The target is a nucleotidyl transferase AbiEii/AbiGii toxin family protein from Gemmatimonadota.

Target sequence: MTEPSLLELFVRPIATTEIPYFVTGGVATIVYGEPRFTRDIDLVLAVQPVDAVRFLALWPPAEFAVPPPEAFEAETARARHGHFNLIHMETGLVADCYVAGDDPLHAWAFEHVRSFQVGDIGVRVAPVEYVIVRKLSYFTQSGSTRHLEDIARMCRVQGDRIDAASIERWAVELDVLPAWRRARNLDPDSL

Starting binder sequence: SSEIEGYREYLDRVMGAPNLSLDAVYRIHEVFENLFERYPDDEEAKELLREIEEFVKEKEEIHSR

Co-folded model of the target and the binder:
């Protein structure tokens, strides 16, 4: 194994700062029970335009392709859907960075982040309920049953540690409650 | 659009980098193809995407030789 890991490349530098962040997406799904390989890490970052200098300085320009300051400032100023990428040029590994903005689901996830130790790296990870709720939205939009399978595996592995009430509240708010009912197993006697 | 102009200098630097792997070239193409879909009528975005596509072809040819 000669390639640096996604966590070494993209999490360790951010962890040297006070910038609030959490890992989500495929890496978070692996943490909660979905075994699969990924070449991308998904991050939610509480960054603002004023952070451009200190954030972009974390990534040596000889090694990483990062947005120019003007693009960073434009994306981090968006209230919703701000997004940019970091690319490690030698390996092609990518961080997909989502700006927290004023999205209440992001705010809720930040209040419930979980810390994990992966090797020698401390990693802040989205609460499993956030990961599930996002996958419910992806299923509702795409119809891909892989998202339901991921949710079912996370529910099985985590068991009683899952806050089903919070998932249900967010599923109602985001209009994805039918997807949640499907994912939970359709046996009415066990629900 | 002015949102796209900031990427011109960035892409010129990245595409000239000596340590740019073929995997990174493909990821750059994916990233900017998706980004520029949101600006279908922006002439700068169209030109930049065309340049990236030409760069991918050049790198593929070198790799296959």

All structures and binding effects described here are computed by a model rather than measured.

## Design 1: Asn19 to Trp

The starting binder is our first template. Its loop residue Asn19 hydrogen-bonds to the backbone of target Ala62. From what the model says, mutation to Trp likely diminishes binding greatly. The mutant cannot be placed on the target with confidence, so we can only suspect that the indole is too bulky here. We keep Asn19.

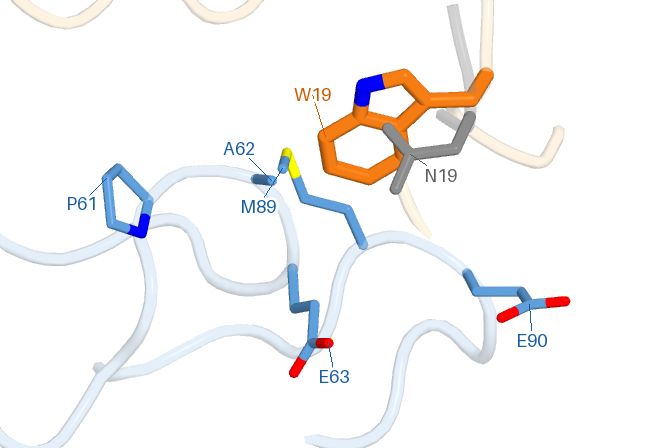
Asn19 (gray) to Trp (orange) is overlaid on the template's pose, near target Ala62, Met89 and Glu90 (blue). Throughout, dashed lines are the polar contacts of just the one model drawn; the text counts only contacts that most of the models share.

## Design 2: Tyr10 to Val

Tyr10, in the binder's first helix, rests against target Ala65, Val66 and Pro68. Mutation to Val may make the binder far more potent than the template, by prediction.

Val10 touches only target Pro68, but its neighbors adjust. Binder Glu3 reaches target Ala71, binder Tyr7 reaches target Pro67, and binder Val14 trades target Ala65 for Met89. Binder Asn19 and Ser21 lose hydrogen bonds to the target backbone. A smaller side chain plausibly lets the helix settle better against this proline-rich loop. This design becomes the template.

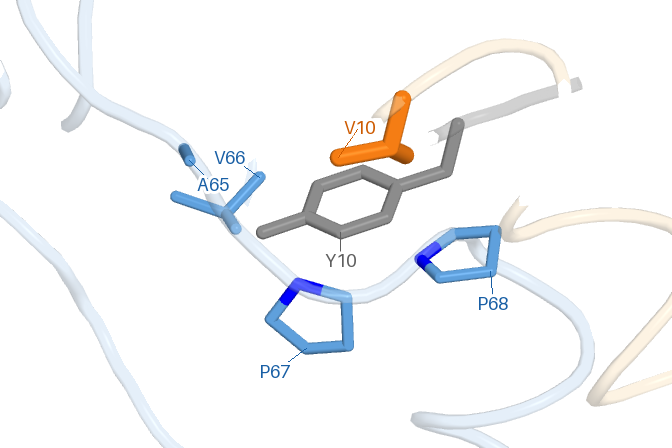
Tyr10 to Val is shown beside target Ala65, Val66, Pro67 and Pro68.

## Design 3: Arg38 to Lys

Binder Arg38, in the second helix, grazes target His83. If it were mutated to Lys, predicted binding would probably be unchanged. Lys38 forms a salt bridge with target Glu75, but such pairs often barely repay the cost of shedding water. Arg38 stays.

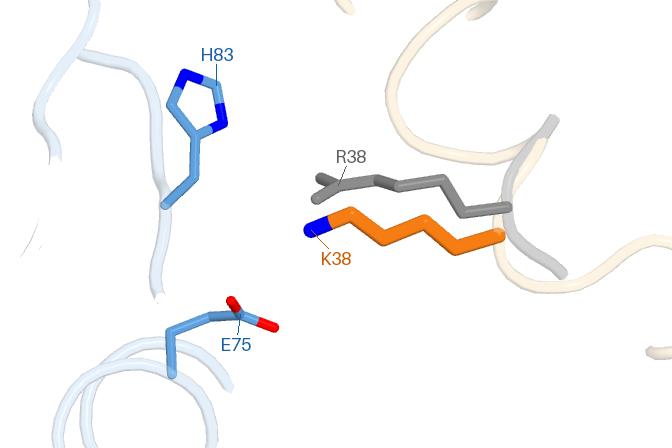
Arg38 to Lys is shown with target Glu75 and His83.

## Design 4: Leu20 to Met

Leu20, in the binder's loop, lies against target Met89. The model places the Met mutant level with the template. Met20 keeps that contact, suggesting that either hydrophobic side chain serves, and we retain Leu.

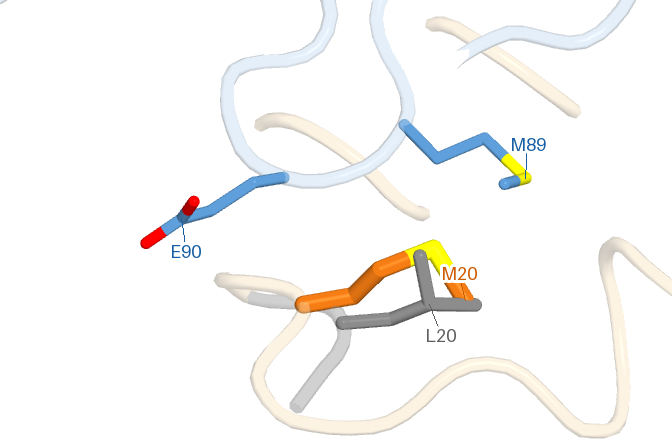
Leu20 to Met is shown near target Met89 and Glu90.

## Design 5: Tyr7 to Met

Binder Tyr7, in the first helix, covers target Pro67, Pro68 and Ala71. In the prediction, the Met mutant looks like a wash. Met7 touches only target Pro68, while binder Ser21 regains hydrogen bonding to the backbone of target Met89. Gains and losses across the interface may cancel. Tyr7 stays.

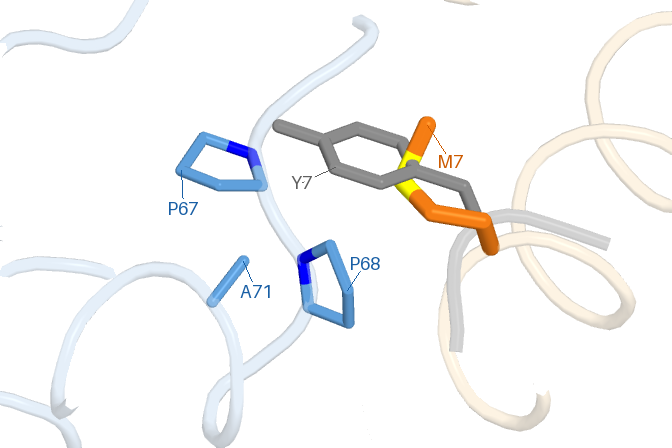
Tyr7 to Met is shown against target Pro67, Pro68 and Ala71.

## Design 6: Ala17 to Lys and Asp23 to Arg

Binder Ala17, in the loop, just brushes target Met89, and binder Asp23, in the second helix, scarcely reaches target Arg39. For the double mutation, the model predicts improved binding.

Lys17 lies along target Met89 and hydrogen-bonds to the backbone of target Ala62. Arg23 forms a salt bridge with the target's Glu3 and leans on target Arg39 despite their like charges. Binder Phe32 also meets target Ile87. Longer side chains may help by spanning gaps, though neither mutation can be credited alone. Both enter the template.

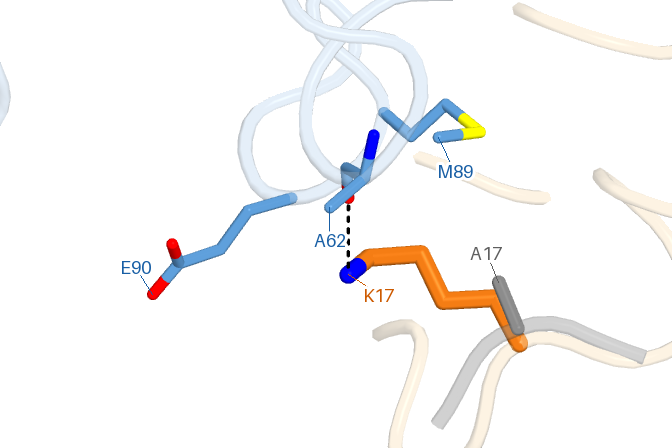
Ala17 to Lys is shown with target Ala62, Met89 and Glu90.

## Design 7: Lys17 to Asp and Leu20 to Lys

Both binder residues contact target Met89, and Lys17 also bonds to the backbone of target Ala62. According to the model, this pair of mutations likely weakens binding severely.

Asp17 has no lasting target contact, while Lys20 still touches Met89. Asp may be too short to reach, and Lys may bring charge into a nonpolar contact, but the effects cannot be separated. The template stands.

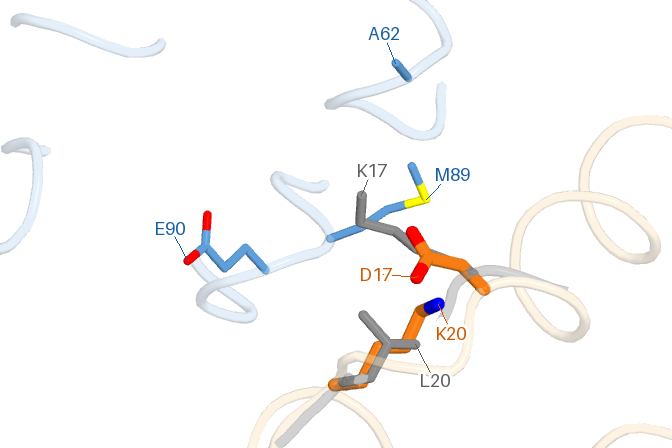
Lys17 to Asp and Leu20 to Lys are shown near target Ala62, Met89 and Glu90.

## Design 8: Arg27 to Lys

Binder Arg27, in the second helix, makes a salt bridge with target Asp40 and touches target Gly92 and Val94. Mutation to Lys may render the binder more potent than the template, the model suggests.

Lys27 gives up the salt bridge and settles against target Ile87 and Val94. Binder Ser21 recovers its backbone-to-backbone hydrogen bond with target Met89. The slimmer Lys chain perhaps suits this hydrophobic strand surface better than a broad guanidinium group. We carry Lys27 forward.

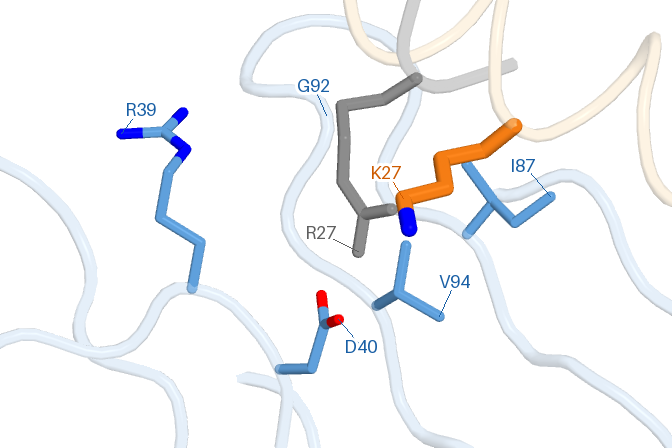
Arg27 to Lys is shown among target Asp40, Ile87, Gly92 and Val94.

## Design 9: Pro18 to Lys

Pro18, in the binder's loop, has no persistent target contact. With Lys here, modelled binding would probably be untouched. Lys18 finds no partner either, and Pro stays.

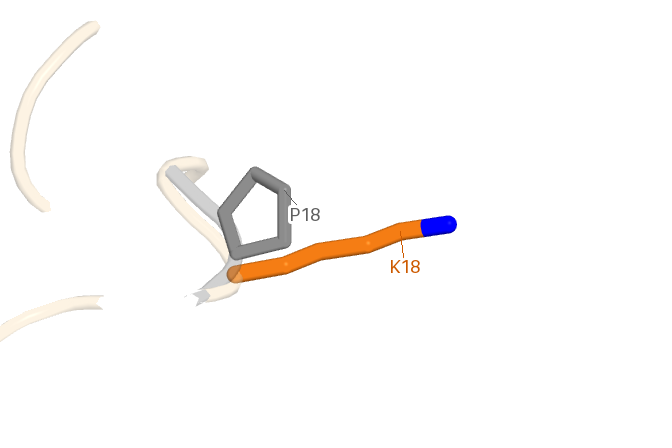
Pro18 to Lys is shown, with no target residue close enough to draw.

## Design 10: Glu53 to Gln

Binder Glu53 sits in the third helix, off the interface. The Gln mutant is predicted to rank alongside the template. It too makes no stable contact, which probably explains the result. We keep Glu53.

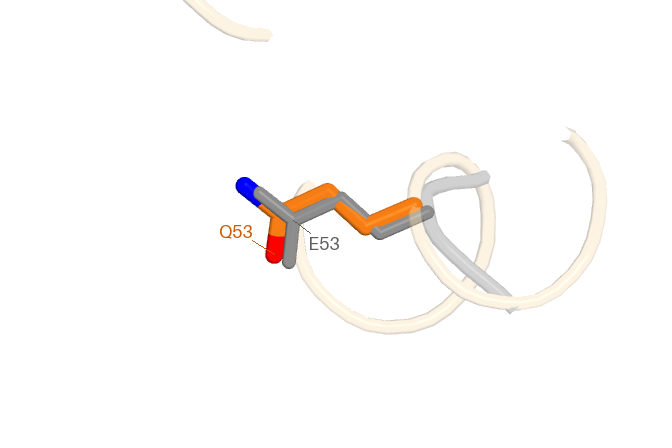
Glu53 to Gln is shown, with no target residue nearby.

## Design 11: Glu3 to Gln

The binder's Glu3, in the first helix, rests on target Glu70 and Ala71. As modelled, the Gln mutant looks like a step backward.

Gln3 shifts to target Ala71 and Ala74. Farther away, binder Ser21 loses its backbone bond to target Met89, and binder Arg23 switches its salt bridge from target Asp40 to target Glu3. Local charge does not explain the loss, since removing an acid near target Glu70 should ease repulsion. A shift of the whole binder may be responsible. The template keeps Glu.

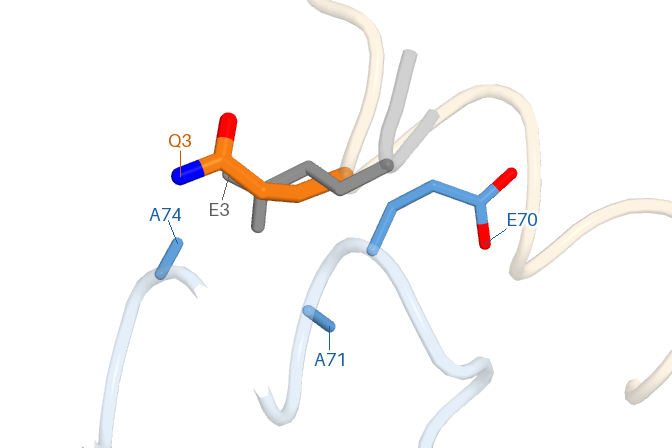
Binder Glu3 to Gln is shown beside target Glu70, Ala71 and Ala74.

## Design 12: Glu37 to Lys

Binder Glu37, in the second helix, has no regular partner on the target. The model's output for Lys is essentially unaltered binding. Lys37 is likewise unengaged, so the charge reversal presumably goes unfelt. Glu37 stays.

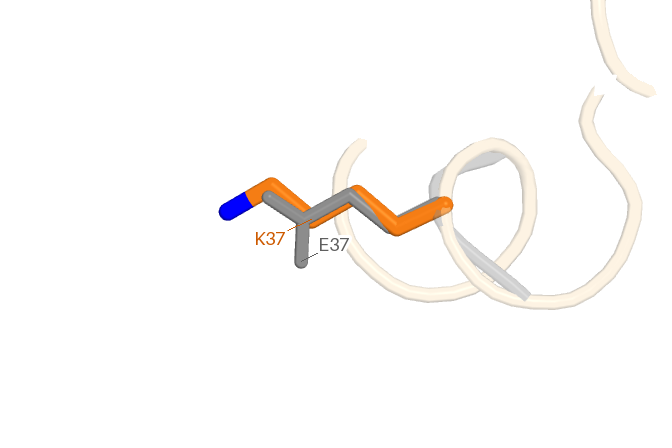
Glu37 to Lys is shown, with no target residue in drawing range.

## Design 13: Arg13 to Lys

Binder Arg13, in the first helix, touches target Pro61. From what the model says, Lys likely has no effect on binding. Lys13 hydrogen-bonds to the backbones of target Pro61 and Phe64, while binder Lys17 loses its bond to target Ala62, perhaps an even trade. We retain Arg13.

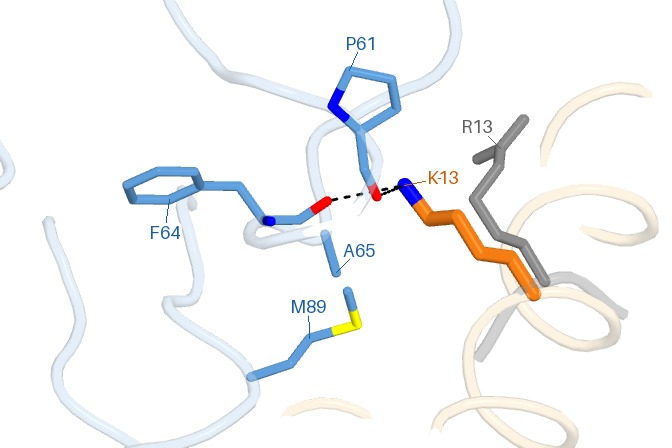
Arg13 to Lys is shown near target Pro61, Phe64, Ala65 and Met89.

## Design 14: Arg23 to Leu

Binder Arg23 now pairs with target Asp40, bonds to the backbone of target Gly92 and lies against target Arg39. Mutation to Leu may leave predicted potency equal to the template's. Leu23 keeps only the Arg39 contact. Relief from charge repulsion may offset the lost polar interactions. Arg23 stays.

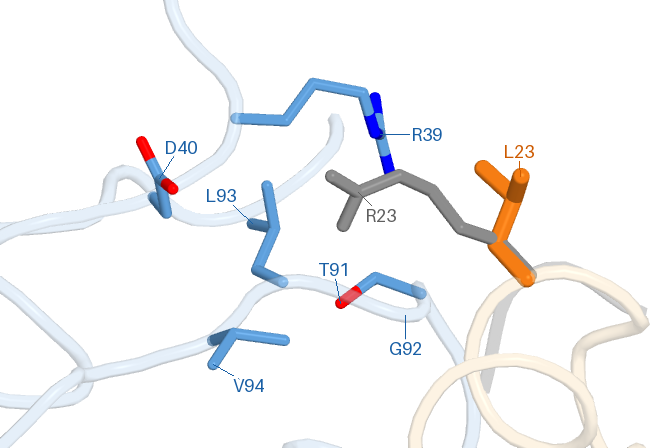
Arg23 to Leu is shown with target Arg39, Asp40 and Gly92.

## Design 15: Ser1 to Arg

The binder's N-terminal Ser1 lightly touches target Glu70. If it became Arg, computed binding would probably stay the same. Arg1 forms a salt bridge with Glu70, but binder Arg38 loses the one it has by now with target Glu75, possibly cancelling the gain. We keep Ser1.

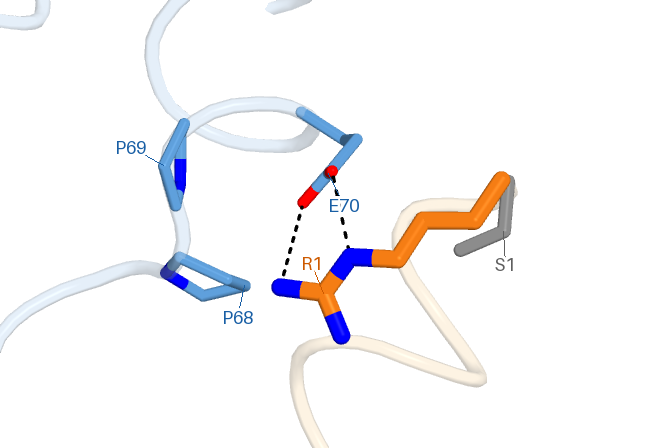
Ser1 to Arg is shown beside target Pro68, Pro69 and Glu70.

## Design 16: Arg23 to Gln and Ala24 to Val

Binder Arg23 engages target Arg39, Asp40 and Gly92, and its neighbor Ala24 sits on target Met89. The model places the double mutant below the template.

Gln23 only skims target Arg39 and Thr91, while Val24 contacts target Met89, Thr91 and Gly92. Binder Ser21 loses its backbone bond to Met89, and binder Lys27 leaves target Ile87. Since position 23 tolerates Leu, crowding by the branched Val is a reasonable suspicion, but neither mutation is tested alone. Neither is kept.

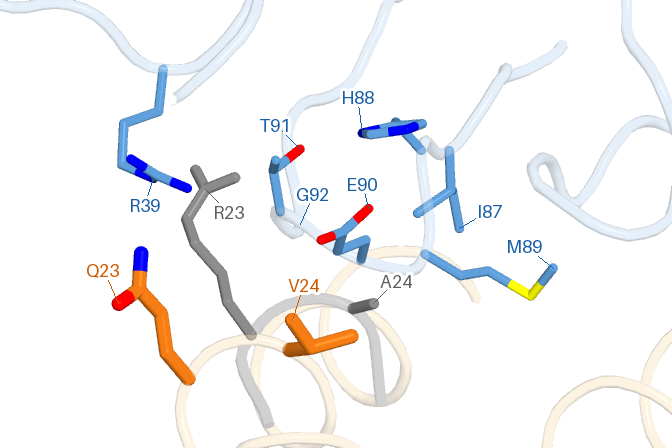
Arg23 to Gln and Ala24 to Val are shown among target Arg39, Met89, Thr91 and Gly92.

## Design 17: Ile28 to Met

Binder Ile28, in the second helix, contacts target Ala65. In the prediction, the Met mutant looks no better and no worse. Met28 turns to target Ile87, apparently exchanging one nonpolar contact for another, and binder Lys17 loses its bond to target Ala62. Ile28 stays.

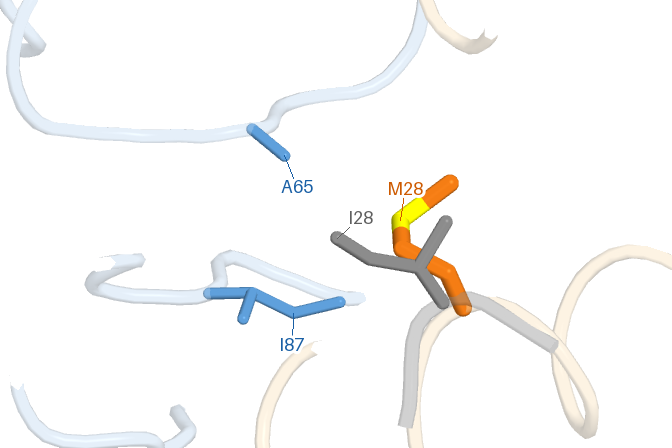
Ile28 to Met is shown with target Ala65 and Ile87.

## What the predictions favor

The best design overall is design 8, which carries Tyr10 to Val, Ala17 to Lys, Asp23 to Arg and Arg27 to Lys. It is predicted to bind far better than the starting binder, with a confidently modelled interface.

Final binder sequence: SSEIEGYREVLDRVMGKPNLSLRAVYKIHEVFENLFERYPDDEEAKELLREIEEFVKEKEEIHSR

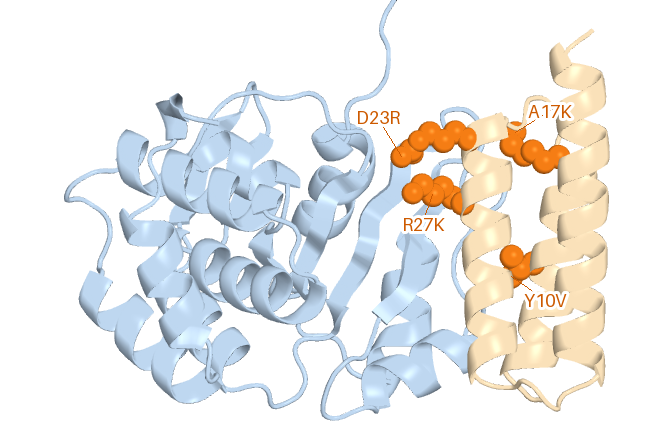
The final complex has the target in pale blue, the binder in pale orange and the mutated side chains as orange spheres.

The predictions favor a close fit over added salt bridges. Along the target stretch from Pro68 to Ala71, they prefer a compact hydrophobic residue at binder position 10 and Glu over Gln at 3, and accept Tyr or Met at 7.

Around target Met89, the favored binder offers a long Lys at 17, hydrophobic Leu or Met at 20, a backbone hydrogen bond from Ser21 and a small Ala at 24. On the target strands, binder Lys27 is preferred to Arg against Ile87 and Val94, while binder Val31 covers target Asn85. Binder position 23 accepts Arg or Leu beside target Arg39.

The predictions argue against bulky aromatics at binder positions 10 and 19, Asp17 combined with Lys20, and Gln23 combined with Val24. The charge changes tried at the binder's tip or away from the interface bring no predicted gain.